# Design review: an antibody Fv against a fission yeast GST domain

The target was the GST N-terminal domain of putative glutathione S-transferase C1183.02 from Schizosaccharomyces pombe.

Target sequence: FLGTLYSFKTNTRTVCLLELAKLLDLQVDLVETYPHKFSADLAAKFPLQKLPVFIGADGFELSEVIAIVKYFYEKGKHND

Starting heavy chain (HC) and light chain (LC), each numbered sequentially: VH: QVQLVQSGAEVKKPGASVKVSCKASGYTFTSYSIHWVRQAPGQGLEWMGRINPDSGGTKYAPRLQDRVTMTRDTSTSTVYMELSSLRSEDTAVYYCARSSHVKGHYWGQGTTVTVSS VL: DVVMTQSPLSLPVTLGQPASISCKSSQSLALIDGLSLLNWFQQRPGQSPRRLIYWASYRDSGVPDRFSGSGSGTDFTLKISRVEAEDVGVYYCMQTLQSPRTFGQGTRLEIK

The two are predicted to dock like this:
């Protein structure tokens, strides 16, 4: 289990991130979250309340889609 | 220090096969795919294929897939590329490379394969 | 296959002057907005290739900051802000979005 992606399932970037996780054999959960509707705990970690955001199982906190993609590639297997 | 060390130069006749080795060190062998790229004299680079050393799974360039085979030996951290039914146009330097989108890209020193009658 | 087209194929440059190399793909290389799977390689005479740039604009470790990449989708550029003698060689773009991975034809950079 790598961690949790907070976003909404119809977001094009979220779809790409979940497909990327599958290709890299990464276990990533999606928690349905919408802009400016973060829980208090999540908003404390990500005050701008912009999606997507990611929290690793080890507590590592990431925002920005490119940072999340980079992290997935660093943790996943480097296949074709 | 990541290192890819390839086997020595080969001279072959048309119709023969060649098997080039690439020994990896300095990293977790099964975590990164190894790609093969060749370069004919005075020419550009051609991607030949790759092997996932964990699963042994391969993908080959369609132009070569009938003649190329890639294997690995995890106990020696070595990948192999075999090209069969050699032709003079297969004369090239053959490179192995550890591919990573973000964690560096390392190349072997190259292996010259000469196919002459 | 995704066709990668470089221009120019031969690039004579005066030492200390900028150089610019174009690479165009027959299909979009975008994985997502702002992220295109395009690499640049340098091959010095008699050496193995070396990656300079990944994801169109990210420098690999140890690559001097005079090298920069830009572009997205189908149009990409490698720039050298001030060419040095050690920059002589052939430069290749390569796409990694689709199999087979494909290279441009190469651009031979030389000092005039």
């Amino acid at each position: 289990f790598l961690g949790t992606l907070y976003s909404f399932k119809t977001n094009t970037r979220t779809v790409c991130l979940l497909e990327l996780a599958k290709l890299l054999d990464l276990q990533v959960d999606l928690v349905e979250t919408y802009p400016h509707k973060f829980s208090a705990d999540l908003a404390a970690k990500f005050p701008l309340q912009k999606l997507p955001v990611f929290i690793g199982a080890d507590g590592f906190e990431l925002s920005e889609v490119i940072a999340i993609v980079k992290y997935f590639y660093e943790k996943g297997k480097h296949n074709d | 220090q990541v290192q890819l060390v390839q086997s020595g130069a080969e001279v072959k006749k048309p119709g023969a096969s060649v098997k080039v080795s690439c020994k990896a060190s300095g990293y977790t062998f099964t975590s990164y795919s190894i790609h093969w790229v060749r370069q004919a004299p005075g020419q550009g680079l051609e991607w030949m294929g790759r092997i996932n050393p964990d699963s042994g799974g391969t993908k080959y360039a369609p132009r070569l897939q009938d003649r190329v085979t890639m294997t690995r030996d995890t106990s020696t951290s070595t990948v192999y590329m075999e090209l069969s039914s050699l032709r003079s146009e297969d004369t090239a330097v053959y490179y192995c490379a550890r591919s990573s989108h973000v964690k560096g890209h390392y190349w072997g020193q190259g292996t010259t394969v000469t196919v002459s009658s | 296959d995704v066709v990668m087209t470089q221009s120019p194929l031969s690039l004579p440059v005066t030492l200390g002057q900028p150089a610019s190399i174009s690479c165009k793909s027959s299909q979009s290389l975008a994985l997502i907005d702002g992220l295109s799977l395009l690499n640049w390689f340098q091959q010095r005479p008699g050496q193995s290739p070396r990656r300079l740039i990944y994801w169109a604009s990210y420098r690999d470790s140890g690559v001097p900051d005079r090298f920069s990449g830009s572009g997205s989708g189908t149009d990409f550029t490698l720039k050298i802000s001030r060419v040095e003698a050690e920059d002589v060689g052939v430069y290749y773009c390569m796409q990694t979005l689709q199999s087979p991975r494909t290279f441009g034809q190469g651009t031979r950079l030389e000092i005039k």

All structures and binding changes came from computational prediction of each variant's interface, not from measurement.

## 1. HC S31V and LC Y58H

Predicted affinity decreased with HC S31V and LC Y58H relative to the starting design, which remained the template. HC Ser31 had grazed target Lys77 and His78, and LC Tyr58 target Ile66 and Lys70. The variant could not be placed reliably, which such marginal contacts did not explain.

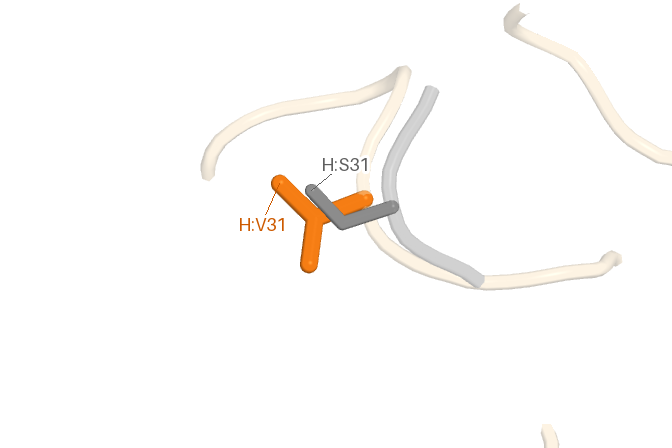
HC S31V, with no target residue near enough to draw; close-ups show old side chains gray, new ones orange and target residues blue. Only one of the repeated predictions is pictured each time, with dashes for its possible hydrogen bonds; some don't hold up in repeat predictions, and the text doesn't count them.

## 2. HC H101V and H105S

HC H101V and H105S produced a large predicted gain and were carried forward. HC Val101 kept histidine's contact with target Tyr73 and added a backbone hydrogen bond to target Asp80. The binder shifted, and HC Ser33 gained bonds to the target backbone at Lys77 and Asp80. HC position 105 made no steady contact either way, but neither substitution could be credited alone.

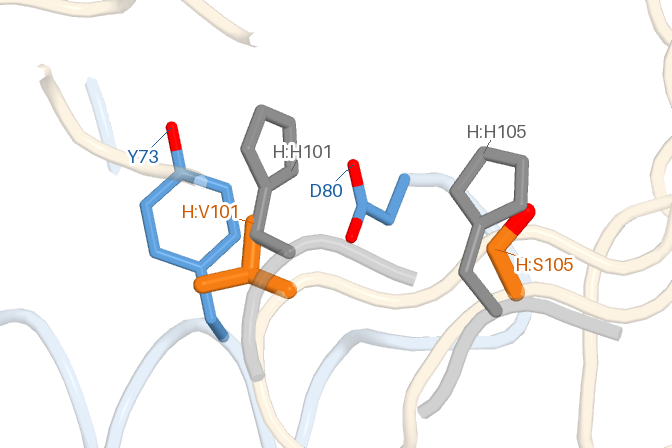
HC H101V and H105S with target Tyr73 and Asp80.

## 3. HC S31N and K103Y, LC D33W and R101H

The calculation strongly disfavored HC S31N and K103Y with LC D33W and R101H. The template's salt bridges from LC Asp33 to target Arg13 and from LC Arg101 to target Asp80 depended on charges now removed, which may explain why no reliable pose emerged.

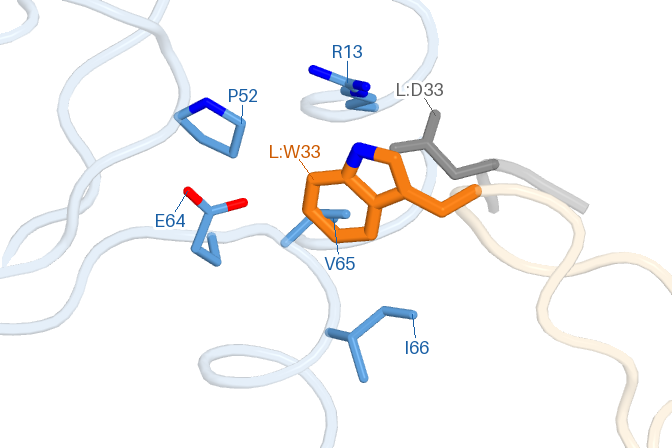
LC D33W overlaid on the template pose, near target Arg13, Glu64 and Val65.

## 4. HC S31D and V101A, LC Y58F and T96V

Predicted affinity was essentially unchanged by HC S31D and V101A with LC Y58F and T96V, so the template stayed. HC Asp31 and Ala101 preserved the backbone bonds to target His78 and Asp80, showing that neither required the previous side chain. LC Phe58 reached target Lys70 and HC Lys103 paired with target Glu74, without net benefit.

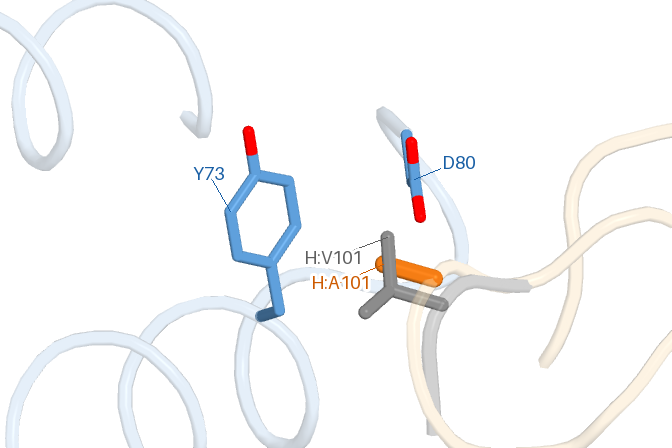
HC V101A with target Tyr73 and Asp80.

## 5. HC N52T, LC L31W, Y54R and Y58K

Combining HC N52T with LC L31W, Y54R and Y58K lowered predicted affinity. HC Thr52 lost asparagine's hydrogen bond to target Asn79, plausibly through shorter reach. LC Trp31 extended the contact at target Val69 to Leu20, while the new LC charges found no steady partners.

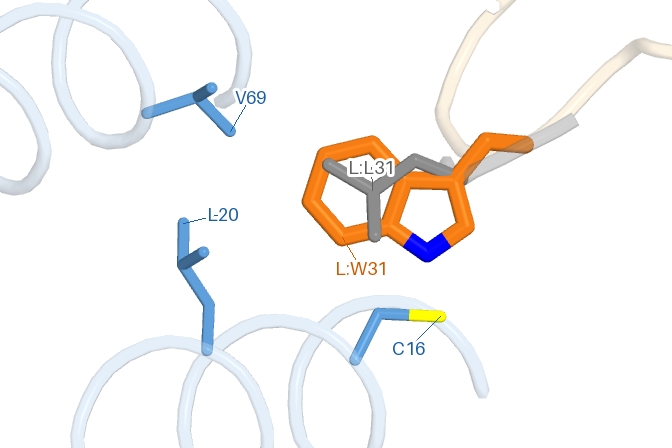
LC L31W with target Cys16, Leu20 and Val69.

## 6. HC Y32W and V101I, LC R101K

HC Y32W and V101I with LC R101K brought a large predicted loss. The replaced residues had contacted target Lys77, Tyr73 and Asp80, respectively. Although each substitution was conservative, the complex could not be modelled confidently, suggesting that shape mattered as well as chemical class.

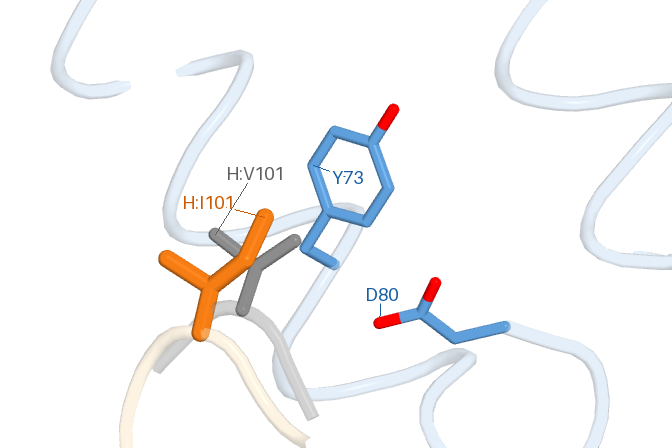
HC V101I overlaid on the template pose, near target Tyr73 and Asp80.

## 7. HC S31N, S99H and K103Y, LC I32D

Predicted affinity was much lower with HC S31N, S99H and K103Y plus LC I32D. LC Ile32 had rested against target Cys16, Leu17 and Val65. Burying a carboxylate in that nonpolar patch was probably costly, though there was no dependable pose to confirm it.

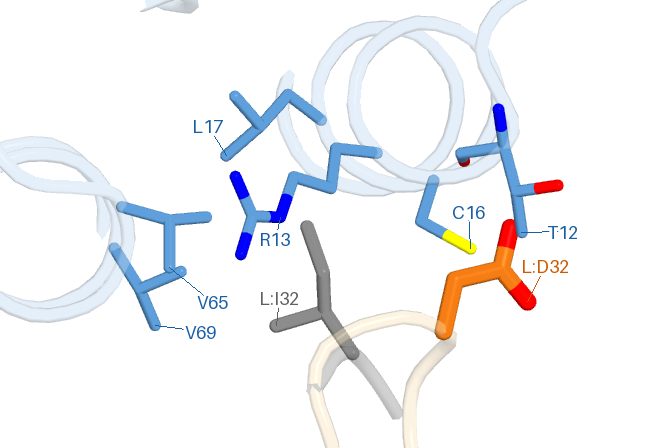
LC I32D overlaid on the template pose, near target Cys16, Leu17 and Val65.

## 8. HC S31Q, N52T and V102I, LC W55K

A large predicted loss followed HC S31Q, N52T and V102I with LC W55K. LC Trp55 had covered target Val69, Lys70 and Tyr73. Lysine removed that broad ring and may have been repelled by target Lys70, while the HC amide bonded to target Asn79 also went. The variant's placement was uncertain.

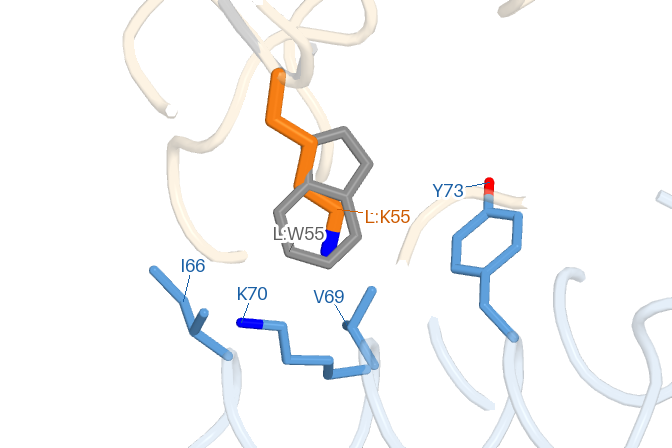
LC W55K overlaid on the template pose, near target Val69, Lys70 and Tyr73.

## 9. HC S31Y, R50N and S100R, LC L37F

HC S31Y, R50N and S100R with LC L37F sharply decreased predicted affinity. HC Arg50 had lain against target Asn79, and the small HC Ser100 beside target Lys77 and Asp80. Lost contact or crowding could have contributed, but no trustworthy binding mode was found.

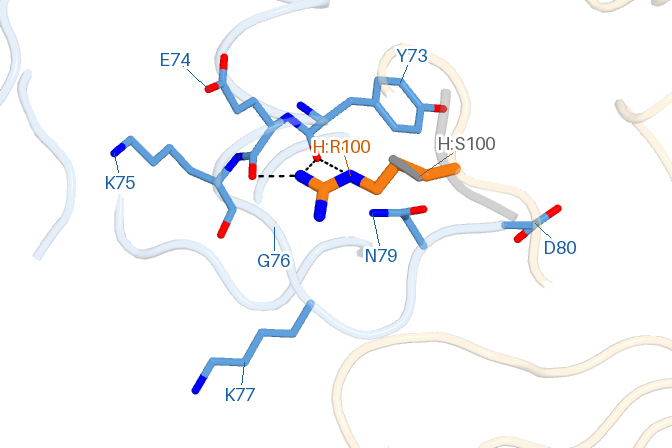
HC S100R with target residues including Tyr73, Lys77, Asn79 and Asp80.

## 10. HC S31D, G57K and S99L, LC A30V

Predicted affinity increased with HC S31D, G57K and S99L plus LC A30V, and this variant became the template. HC Lys57 formed a new salt bridge to target Asp25, and HC Asp31 kept the backbone bond to target His78. HC Leu99, like serine, only brushed target Asp80, but neighboring HC Ser100 now bonded to that residue and HC Val102 reached target Lys77, suggesting a better-seated loop. LC Val30 made no steady contact.

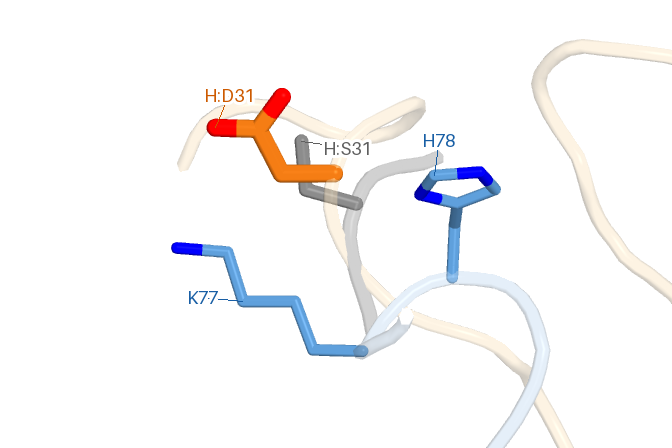
HC S31D with target Lys77 and His78.

## 11. HC D31T and S100H, LC D33W and R101H

HC D31T and S100H with LC D33W and R101H were heavily disfavored by the calculation. The binder shifted, and the substituted positions lost their hydrogen bonds to target His78 and Asp80 and salt bridges to target Arg13 and Asp80. LC Trp33 spread across target Cys16, Val65, Ile66 and Val69, but the added nonpolar contact apparently could not compensate.

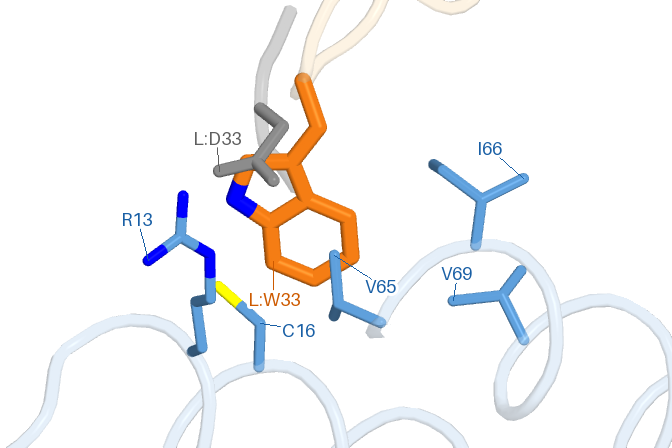
LC D33W with target Arg13, Cys16, Val65, Ile66 and Val69.

## 12. HC V101R and LC L37F

With HC V101R and LC L37F, predicted affinity was far lower. HC Arg101 still met target Tyr73, but both its backbone and HC Ser100 lost their bonds to target Asp80. A nominally complementary charge thus yielded no salt bridge. LC position 37 remained marginal to target Tyr73.

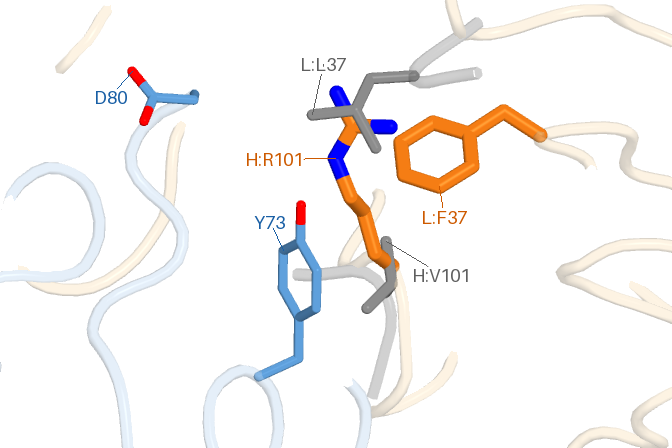
HC V101R and LC L37F with target Tyr73 and Asp80.

## 13. HC D31N, V101F and S105F, LC V30L

HC D31N, V101F and S105F with LC V30L gave a steep predicted loss. HC Phe101 retained contact with target Tyr73, yet HC positions 100 and 101 no longer bonded to target Asp80, nor HC position 31 to target His78. Closer contact between HC Leu99 and target Asp80 seemed a poor replacement.

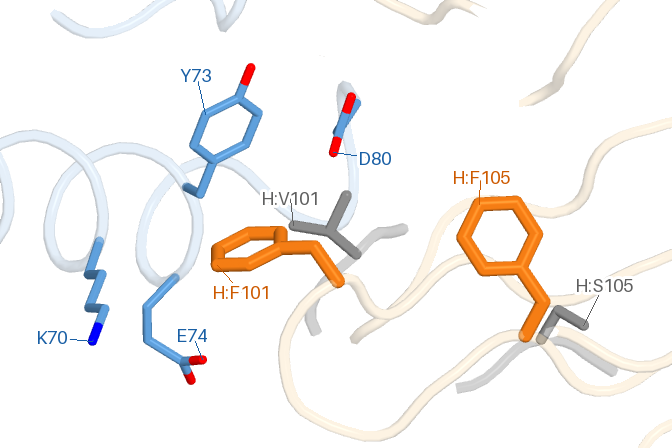
HC V101F and S105F with target Lys70, Tyr73, Glu74 and Asp80.

## 14. HC T30L and S33L, LC R101Y

Predicted affinity decreased greatly with HC T30L and S33L plus LC R101Y. HC Leu33 still touched target His78 and Asn79 but lacked serine's bonds to the target backbone at Lys77 and Asp80. LC Tyr101 gave up the salt bridge to target Asp80, which paired with HC Arg50 in a shifted pose.

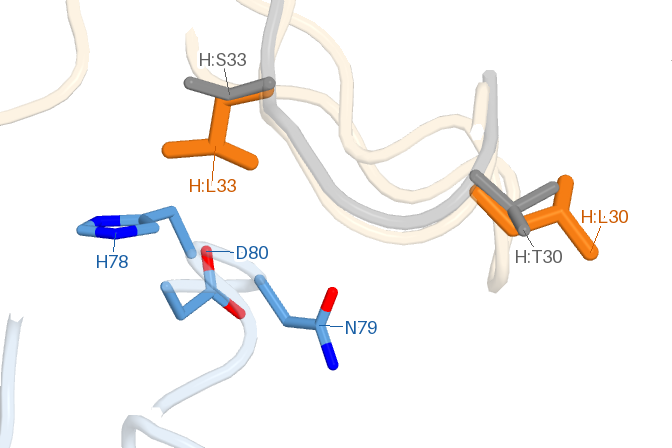
HC S33L and T30L, with the template overlaid on the new pose, near target His78, Asn79 and Asp80.

## 15. HC D31S, K57G and V101H

The calculation favored HC D31S, K57G and V101H, all returns to starting residues, and they entered the template. HC His101 kept valine's contacts and added a side-chain hydrogen bond to target Asp80, which valine could not donate. HC Ser100 switched its bond from target Asp80 to the Lys77 backbone. The salt bridge to target Asp25 vanished, so it appeared dispensable.

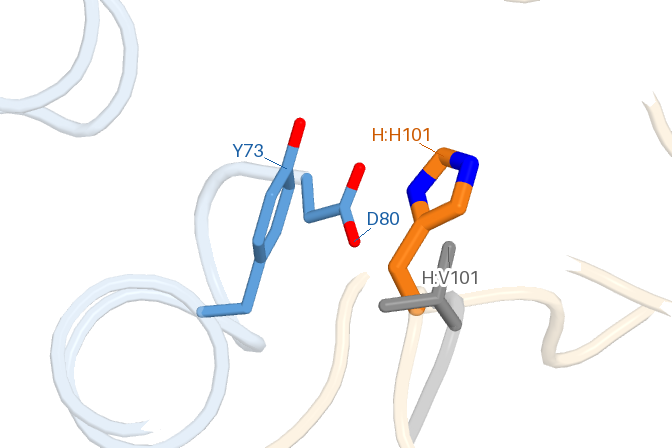
HC V101H with target Tyr73 and Asp80.

## 16. HC S31D, S100G and H101Q

HC S31D, S100G and H101Q led to a predicted loss. HC Gln101 kept the backbone bond to target Asp80 but not the side-chain one, and HC Gly100 lost serine's bond to target Lys77. HC Asp31 still bonded to target His78, making the other substitutions the likelier causes.

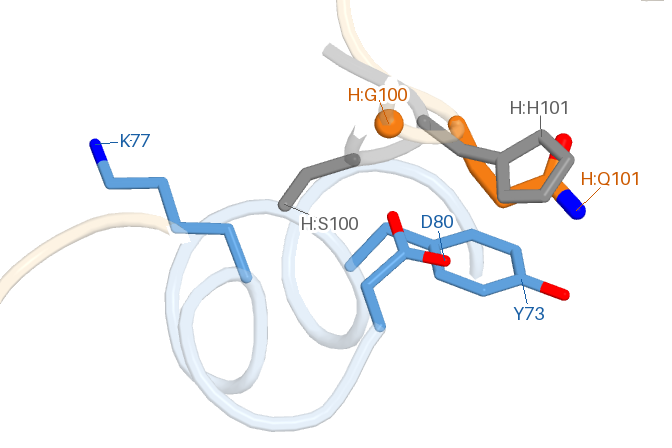
HC H101Q and S100G with target Tyr73, Lys77 and Asp80.

## 17. HC S31I and N52E

Predicted affinity was much lower after HC S31I and N52E. HC Ile31 lost the backbone bond to target His78, and HC Glu52 kept none of asparagine's contacts with target His78 and Asn79. HC Tyr32 and Ser33 also released target Lys77, suggesting that the whole loop had loosened.

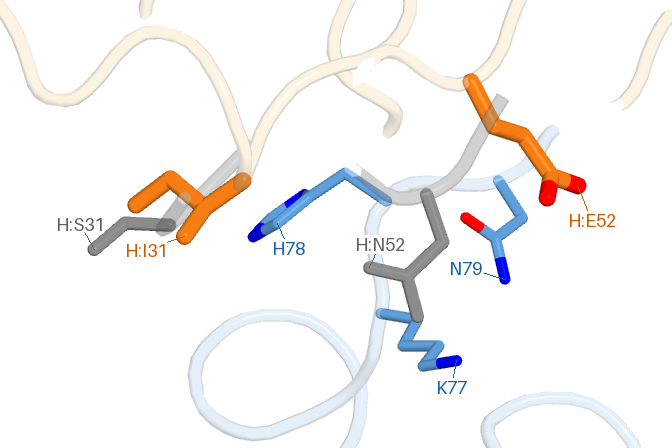
HC S31I and N52E with target Lys77, His78 and Asn79.

## 18. HC Y32L and R50F

HC Y32L and R50F caused a large predicted loss. HC Leu32 only skimmed target Lys77, where the aromatic ring had rested. HC Phe50 touched target Asp80 but could not reproduce arginine's bond to the target Asn79 backbone. HC Ser33 and His35 also lost bonds to the target backbone.

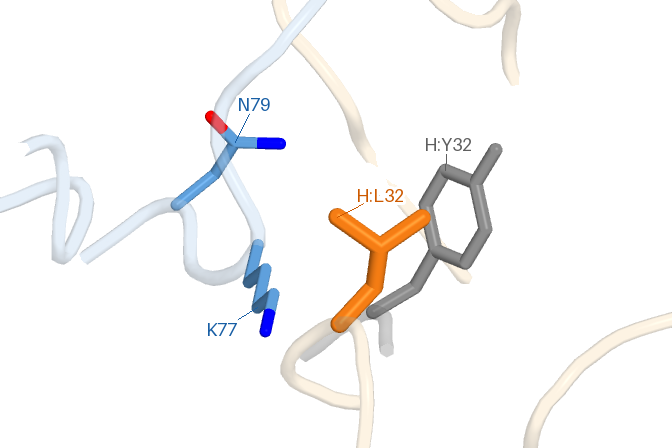
HC Y32L, with the template overlaid on the new pose, near target Lys77 and Asn79.

## The resulting design and the target's preferences

Variant 15 was the best overall, with a confidently modelled interface and far higher predicted affinity than the start. It differed only by HC S99L, HC H105S and LC A30V. None made a substantial target contact, so any benefit was probably indirect, perhaps through loop conformation, and none was tested alone.

Final sequences: VH: QVQLVQSGAEVKKPGASVKVSCKASGYTFTSYSIHWVRQAPGQGLEWMGRINPDSGGTKYAPRLQDRVTMTRDTSTSTVYMELSSLRSEDTAVYYCARLSHVKGSYWGQGTTVTVSS VL: DVVMTQSPLSLPVTLGQPASISCKSSQSLVLIDGLSLLNWFQQRPGQSPRRLIYWASYRDSGVPDRFSGSGSGTDFTLKISRVEAEDVGVYYCMQTLQSPRTFGQGTRLEIK

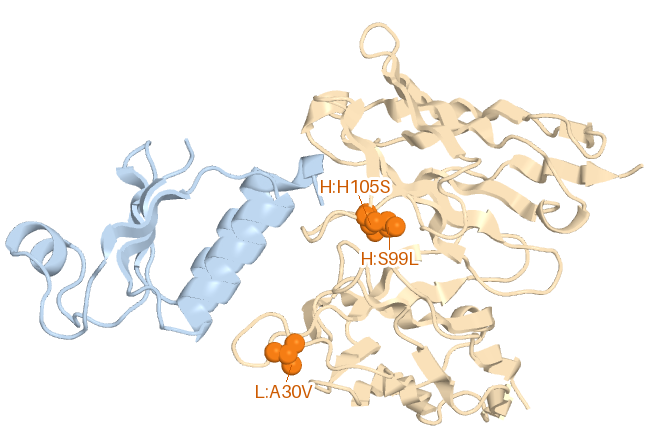
The final complex, with the target pale blue, the binder pale orange and side chains differing from the start as orange spheres.

Above all, the predictions favored a polar grip on the target's terminal Lys77 to Asp80 segment. This drew on small serines at HC positions 33 and 100, a backbone bond from serine or aspartate at HC position 31, aromatic HC Tyr32, and hydrogen bonding by HC His35, Arg50 and Asn52. Target Asp80 was further held by HC His101, which also met target Tyr73, and by the charge of LC Arg101.

Along the target helices, the predictions favored nonpolar LC Ile32 against Cys16, Leu17 and Val65, acidic LC Asp33 opposite Arg13, and aromatic LC Trp55 over Lys70 and Tyr73.

The calculation disfavored variants that replaced LC Arg101 or Asp33, charged LC positions 32 or 55, enlarged HC Ser33 or Ser100, or put arginine or phenylalanine at HC position 101. Because substitutions always came in groups, these preferences remained inferences, but extra nonpolar contact repeatedly failed to offset lost polar bonds in the predictions.